# Side-chain swaps in an antibody Fv against an AsnC/Lrp domain protein

The target was a transcription regulator AsnC/Lrp ligand binding domain-containing protein from the DPANN group.

Target sequence (residues written without a prefix): MQMYAMIGVRQTKLKSVLSMIKQLKFIKNVNTVYGEYDIVAELNTRNNDASNSLLKQIRETDGVNTIKTFVVSDAINEKNSIFS

Starting Fv (H: for heavy, L: for light, each chain numbered sequentially): VH: DVQLQESGPSLVKPSQTLSLTCSVTGDSITSGYWSWIRKFPGNRLEYMGYVPRGESAYYNPSLKSRISITRDTSKNQYYLDLNSVTTEDTATYYCANEALQYWGQGTLVTVSA VL: DIVLTQSPATLSVTPGNSVSLSCRASQSVFNFLHWYQQKSHESPRLLIKYASTRASGIPSRFRGRGRGTRFRLSINSVETEDFGMYFCQQAYLKIDTFGGGTKLEIK

A model of the two together, with the target as the first chain:
Amino acid sequence: MQMYAMIGVRQTKLKSVLSMIKQLKFIKNVNTVYGEYDIVAELNTRNNDASNSLLKQIRETDGVNTIKTFVVSDAINEKNSIFS
Amino acid sequence: DVQLQESGPSLVKPSQTLSLTCSVTGDSITSGYWSWIRKFPGNRLEYMGYVPRGESAYYNPSLKSRISITRDTSKNQYYLDLNSVTTEDTATYYCANEALQYWGQGTLVTVSA
Amino acid sequence: DIVLTQSPATLSVTPGNSVSLSCRASQSVFNFLHWYQQKSHESPRLLIKYASTRASGIPSRFRGRGRGTRFRLSINSVETEDFGMYFCQQAYLKIDTFGGGTKLEIK
């Protein structure tokens, strides 16, 4: 299961939150972004327990205000019915 | 049901490369993370590293210059290469899946002249 | 980096009695702490995942607790099949580490 987390943080905590997320085992990529959110993180694990624990840990991190998550749809990518 | 099995030599001479294969059935190695762990005499476990989906492997810093973990998706196998071995690399080597729920049987590799 | 210290190193117990094993982390691992059993000539067996969740097929006499830096594994009414090595493992950072183990042996 591939998942993206969009994370809103207090600006004074941006660097510390970014540094913490980069070290976590099931984080594949992490970037700062502009807009409604400040950080986008890609989680790469097939284990729901791992992803749930990871998101809970991030949510409880000092400076994290909001999290929104998106699960990658394999059906569309796999079939690619519009473009292939 | 996922099954993993290690294979390779049981005896390797010092300074040579230790090369092991993990054969996986019941799951595809193209997804998830695939790990190598070793157990030394005296019951100490060491996590050696893993290879994630679609990216480079991550290695224990203590082994970084000597270790390589690779895979062959057509055979559903992944591999451990440990260079320049010494007698201190004598251990039972295990492969395991992402959750470390499924482990291979383990293979004892002895490094001796 | 993250050191896991298990105590005691050896624990002798008569079957039917209960025991508690300790694992302490050098820094917080949240709940990313797992427990394994390894009997002689066998591969490690996952007992407890994420500090307190029993893995599939694990008897209810095994219970885990803890969060952060202090974790315990309890075994109520130890049975003869329970003797062997017990390891804790953190999977919080990229590279896992294991504790030194506790040997559970018959008294």

All structures and binding changes were computed predictions, not laboratory measurements.

## 1. H:Y50I

H:Y50, in CDR-H2, rested against the target's K25. The isoleucine variant was predicted to bind far less strongly than the starting design, which remained the lead. No reliable pose emerged, but isoleucine offers lysine neither an aromatic face nor a polar group, which may explain the loss.

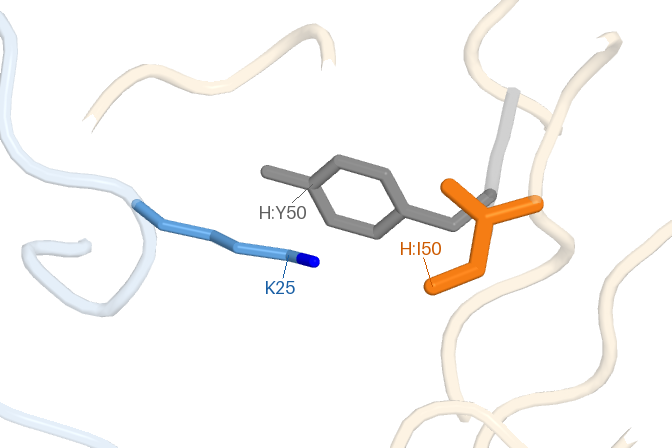
H:Y50I beside K25, with the old side chain gray, the new one orange and the target blue. In every panel, a dashed line is a polar contact in that particular model; the discussion ignores those that don't recur across predictions.

## 2. L:Y92W

L:Y92, in CDR-L3, touched L24 and Q57, hydrogen-bonded to Q57 and paired backbones with K25. Introduced into the current lead, tryptophan produced a loss in predicted binding. Its placement was uncertain; the double ring may have been too bulky.

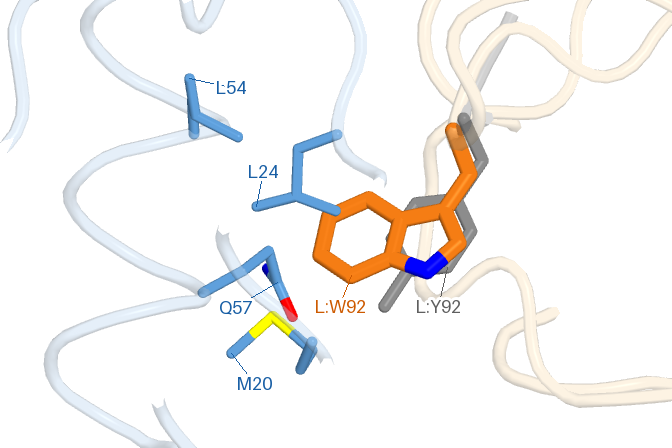
L:Y92W with M20, L24, L54 and Q57.

## 3. L:K94E

L:K94, in CDR-L3, lay against L24 and hydrogen-bonded to the backbone of Q23, L24 and I27. The modeled complex was far less tight with glutamate. The new contacts were unresolved, but backbone carbonyls that suit a lysine would probably disfavor a carboxylate.

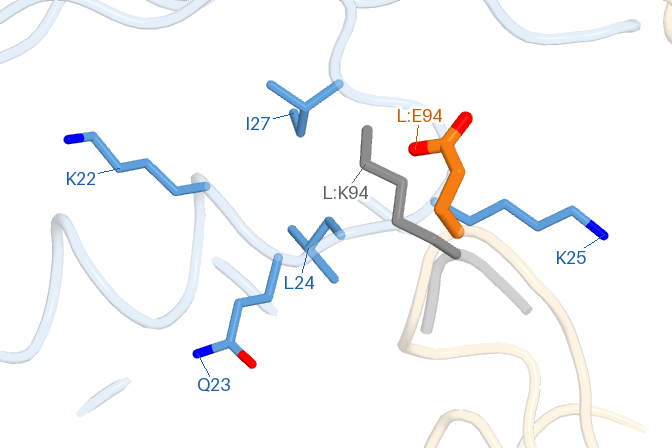
L:K94E with K22, Q23, L24, K25 and I27.

## 4. L:F32Q + L:D96Y

L:F32, in CDR-L1, sat against helix residues S53 and L54, while L:D96, in CDR-L3, formed a salt bridge with K25. Once both swaps were introduced, the predicted interaction weakened sharply, leaving no dependable pose. Losing either the ring or the charge could have been responsible.

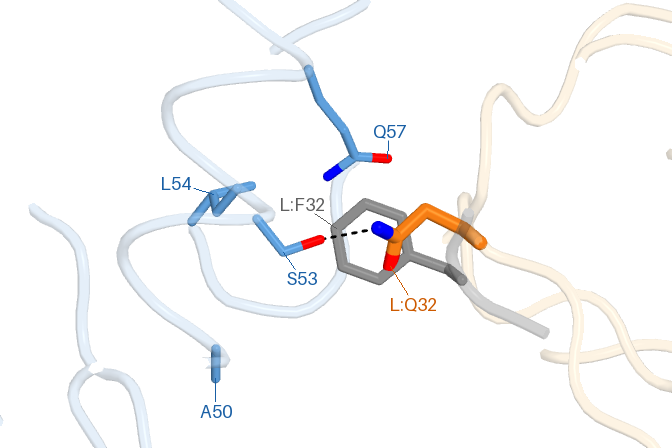
L:F32Q with A50, S53, L54 and Q57.

## 5. L:Y50K

L:Y50, in CDR-L2, covered D49, A50 and S53 and hydrogen-bonded to the A50 backbone. Lysine greatly reduced predicted binding. The complex could not be placed with confidence; a flexible, charged chain was probably a poor substitute for a flat ring against this helix.

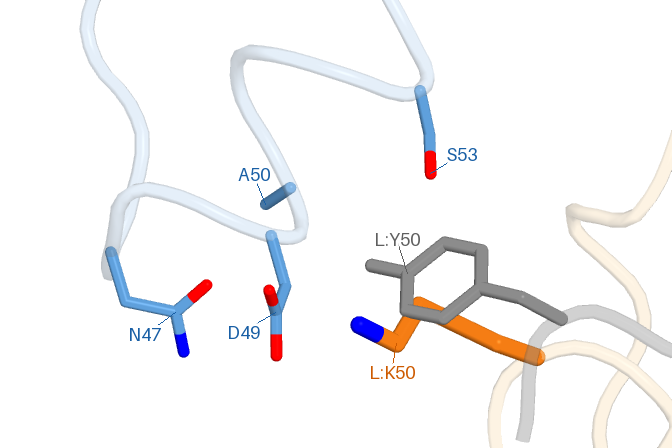
L:Y50K with N47, D49, A50 and S53.

## 6. H:S31K + L:L93E

H:S31, in CDR-H1, touched and hydrogen-bonded to R46, and L:L93, in CDR-L3, leaned on Q23. When the pair was modeled, the complex was strongly destabilized and its geometry became uncertain. Lysine may have repelled R46, or glutamate may have given up useful packing.

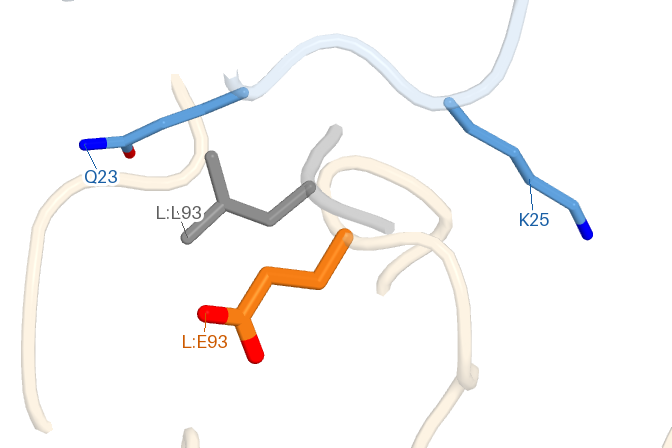
L:L93E with Q23 and K25.

## 7. L:F32I

This candidate changed only the ring lying on S53 and L54. The variant was predicted to bind less strongly than the current lead. No trustworthy pose was obtained, but a shorter, branched side chain might cover the helix less well, despite being hydrophobic.

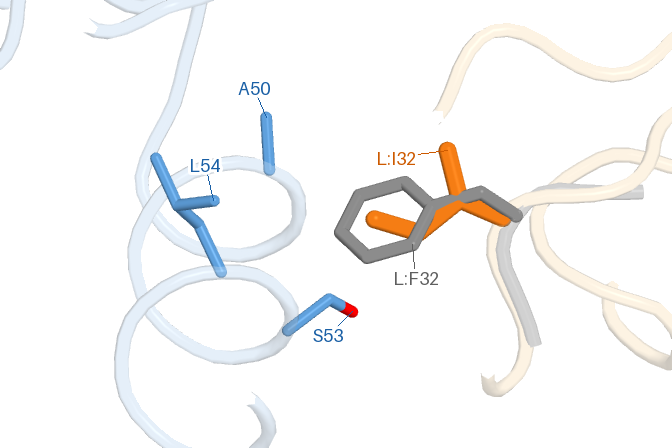
L:F32I with A50, S53 and L54.

## 8. L:D96Y

Here the aspartate paired with K25 was swapped alone. Placed in the current lead, tyrosine produced a large loss in computed binding, so it did not need the L:F32Q of candidate 4 to do harm. The pose was unresolved, though the missing salt bridge was a likely cause.

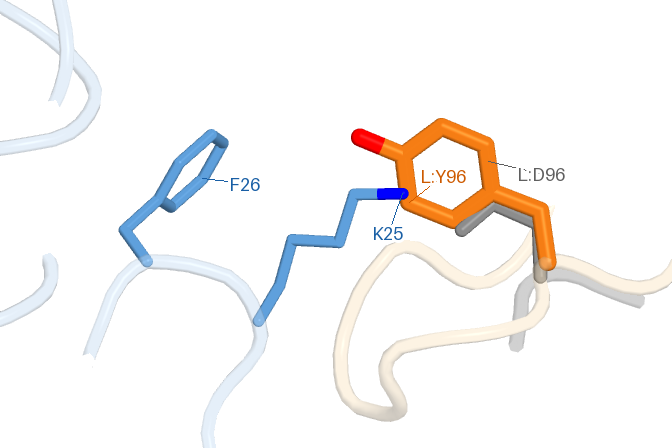
L:D96Y with K25 and F26.

## 9. L:A91N

L:A91, in CDR-L3, only grazed K25 and F26. The modeled complex was far tighter with asparagine, and this candidate replaced the starting design as the current lead. L:N91 packed against F26, and framework residue H:Y47 gained a hydrogen bond to K25. The larger side chain probably filled spare room and helped seat this target loop between the two chains.

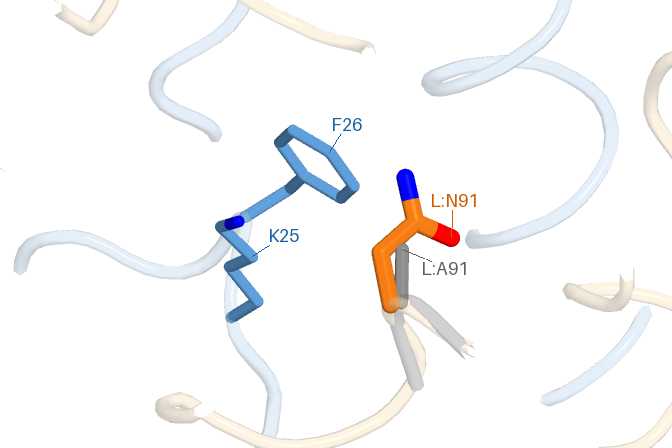
L:A91N with K25 and F26.

## 10. H:Y50Q + H:R53N

In CDR-H2, H:Y50 contacted K25, and H:R53 sat near the similarly charged K28. With both swaps introduced, the predicted interaction persisted about unaltered, and the lead was kept. H:Q50 hydrogen-bonded to K25, H:N53 made no lasting contact, and H:Y33 lost its bond to the N44 backbone. Gains and losses may have cancelled, with glutamine giving K25 a polar partner that isoleucine could not.

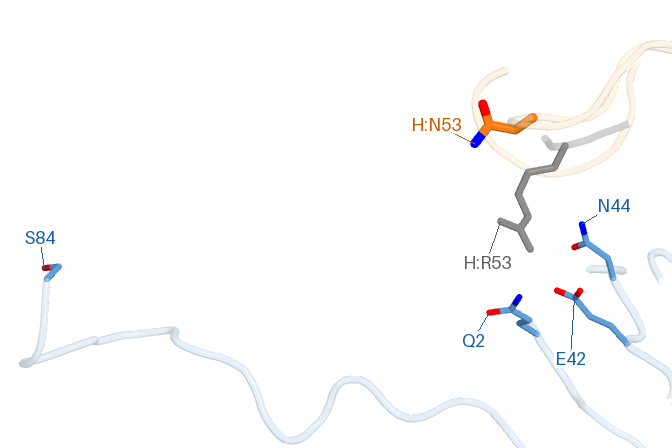
H:R53N with Q2, E42, N44 and S84.

## 11. L:K94S

This swap removed the lysine that bonded to the backbone of Q23, L24 and I27. It reduced predicted binding and was dropped. Serine merely brushed Q23 and K25, and the bond from H:Y47 to K25 disappeared. Together with candidate 3, this suggested a need for lysine's reach and positive charge.

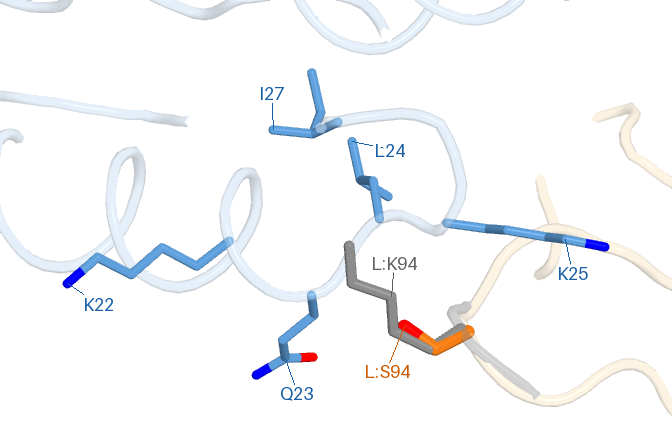
L:K94S with K22, Q23, L24, K25 and I27.

## 12. H:W34F + L:F30L

H:W34, in CDR-H1, scarcely reached R46, while L:F30, in CDR-L1, lay across K56, Q57 and E60. When the pair was modeled, the complex was about as stable as before, and the lead stood.

H:F34 had no steady contact, and L:L30 packed against S53, L54 and Q57. L:F32 gained contact with A50, and L:Y50 with N47. That packing may have offset the loss of the H:D27 salt bridge and H:S31 hydrogen bond to R46, and of the H:Y33 bond to the K25 backbone.

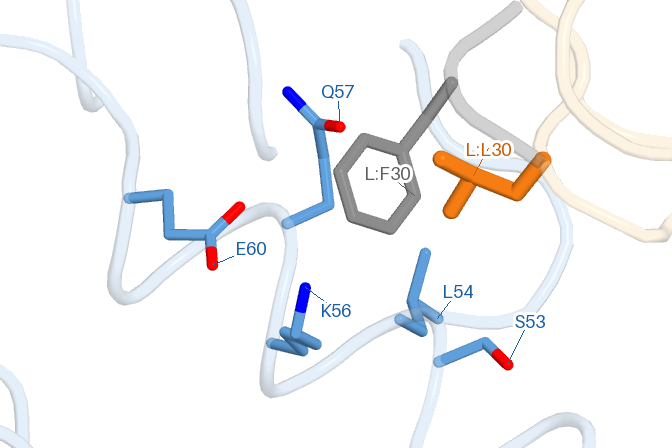
L:F30L with S53, L54, K56, Q57 and E60.

## 13. H:Y33G + L:F30R

H:Y33, in CDR-H1, pressed against K25, F26 and N44 and bonded to the K25 and N44 backbones; L:F30 spanned K56, Q57 and E60. The variant was predicted to bind far less strongly than the current lead.

Glycine made no stable contact, while arginine touched and hydrogen-bonded to Q57. H:E98 traded its bond to T45 for a backbone hydrogen bond with K25, and H:S31 lost its bond to R46. Removing the tyrosine was plausibly costly, but arginine near K56 may also have contributed.

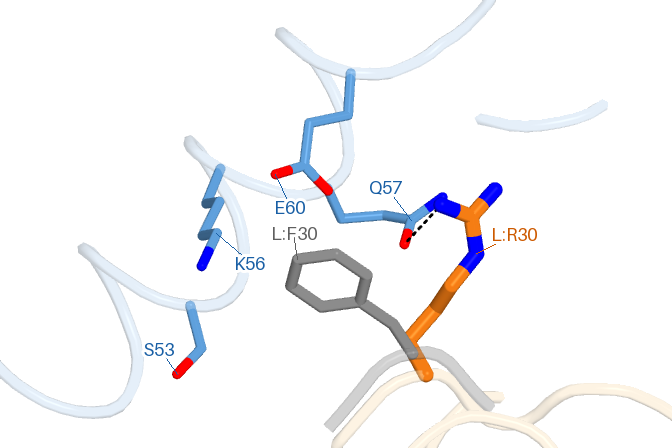
L:F30R with S53, K56, Q57 and E60.

## 14. L:Y92H

L:Y92 still touched L24 and Q57, with hydrogen bonds to Q57 and the K25 backbone. Introduced into the current lead, histidine produced a gain in predicted binding and was carried forward with L:A91N. It made the same contacts, so these did not explain the gain. Given the tryptophan result, a smaller ring may simply have fitted better.

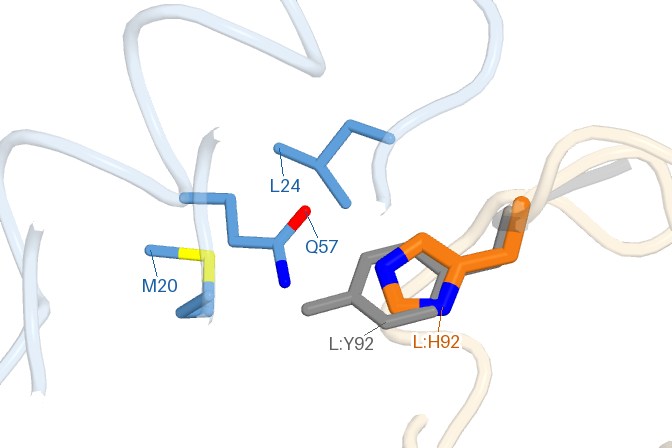
L:Y92H with M20, L24 and Q57.

## 15. H:E98T + L:L93D

H:E98, in CDR-H3, contacted F26 and T45 and hydrogen-bonded to T45; L:L93 rested on Q23. The modeled complex was far less tight than with the current lead. Threonine hardly reached F26, and aspartate only skimmed Q23 and K25. H:Y33 lost its K25 backbone bond and N44 packing, and L:H92 its Q57 packing. The replacements probably loosened neighboring contacts, though their effects could not be separated.

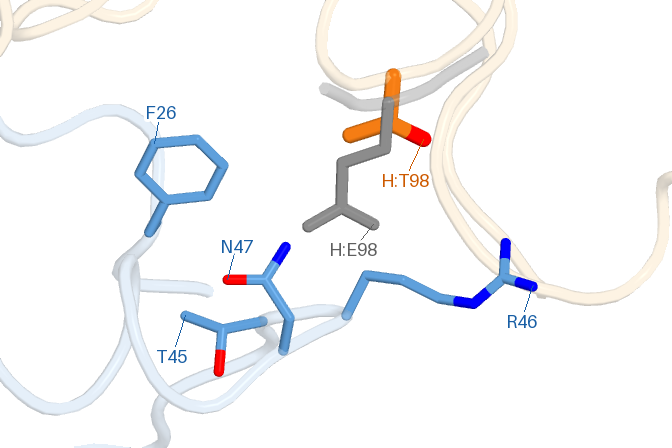
H:E98T with F26, T45, R46 and N47.

## 16. L:F30Y

In the current lead, L:F30 touched K56 and Q57. Tyrosine did not appreciably alter predicted binding and was not kept. It retained both contacts and added packing and a hydrogen bond with E60, which perhaps gained little over bonding to water.

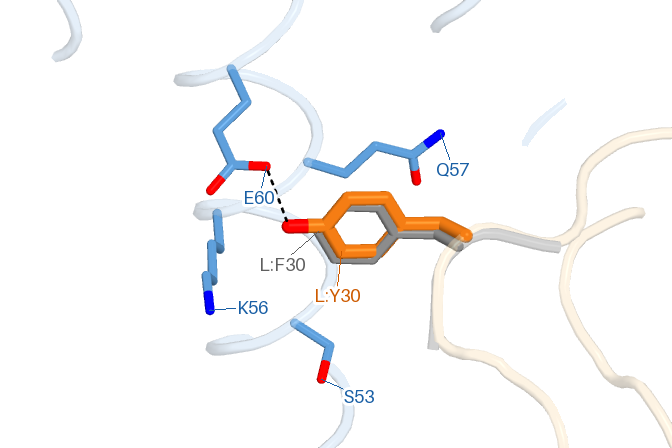
L:F30Y with S53, K56, Q57 and E60.

## 17. H:S31L + L:Y50F

H:S31 hydrogen-bonded to R46, while L:Y50 covered D49, A50 and S53 and bonded to the A50 backbone. When both swaps were modeled, the complex was stabilized, and this candidate became the lead. Leucine lay against R46, and phenylalanine kept the helix packing. Both hydrogen bonds were gone, suggesting that packing mattered more here, although neither swap was tested alone.

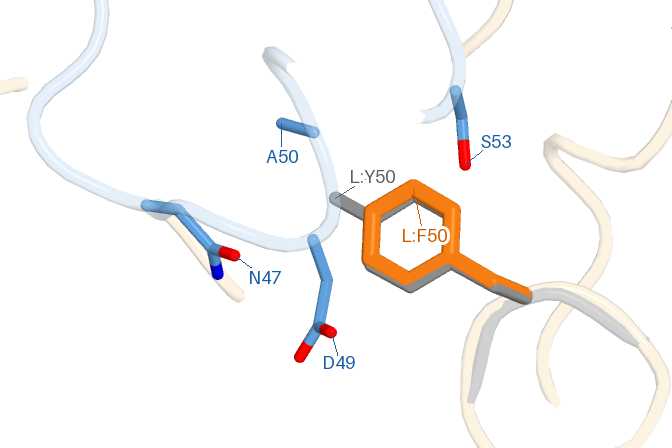
L:Y50F with N47, D49, A50 and S53.

## The final design and what the target wants

The best design was candidate 17, carrying H:S31L + L:Y50F + L:A91N + L:Y92H. It had a confidently modeled interface and was predicted to bind far better than the start.

Final sequence: VH: DVQLQESGPSLVKPSQTLSLTCSVTGDSITLGYWSWIRKFPGNRLEYMGYVPRGESAYYNPSLKSRISITRDTSKNQYYLDLNSVTTEDTATYYCANEALQYWGQGTLVTVSA VL: DIVLTQSPATLSVTPGNSVSLSCRASQSVFNFLHWYQQKSHESPRLLIKFASTRASGIPSRFRGRGRGTRFRLSINSVETEDFGMYFCQQNHLKIDTFGGGTKLEIK

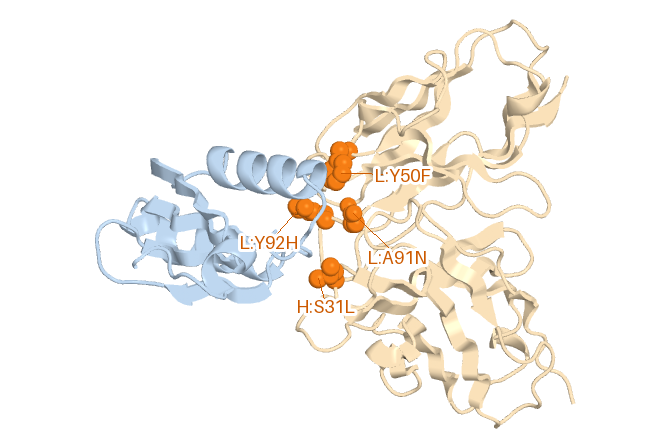
The whole final complex, with the target pale blue, the binder pale orange and the side chains changed from the start as orange spheres.

The predictions favored a close fit around the target's L24–I27 loop. K25 was held by an acid at L:96, a hydrogen bond from H:Y47 and a ring at H:50, where glutamine was tolerated in a paired swap. Asparagine at L:91 against F26, a compact polar ring at L:92 and lysine at L:94 were each preferred in single swaps. H:Y33, H:E98 and L:L93 also appeared worth keeping, on evidence from paired swaps only.

Along the D49–E60 helix, the predictions favored aromatic rings at L:32 and L:50, with no apparent need for the latter's hydroxyl. L:30 was more tolerant, accepting tyrosine or, in a pair, leucine. Beside R46, leucine at H:31 was favored together with L:F50.

The predictions argued against tyrosine in place of the L:96 acid, a short or acidic residue at L:94, extra bulk at L:92, lysine at L:50, and isoleucine for the rings at H:50 or L:32. An added hydrogen bond did not by itself ensure better predicted binding.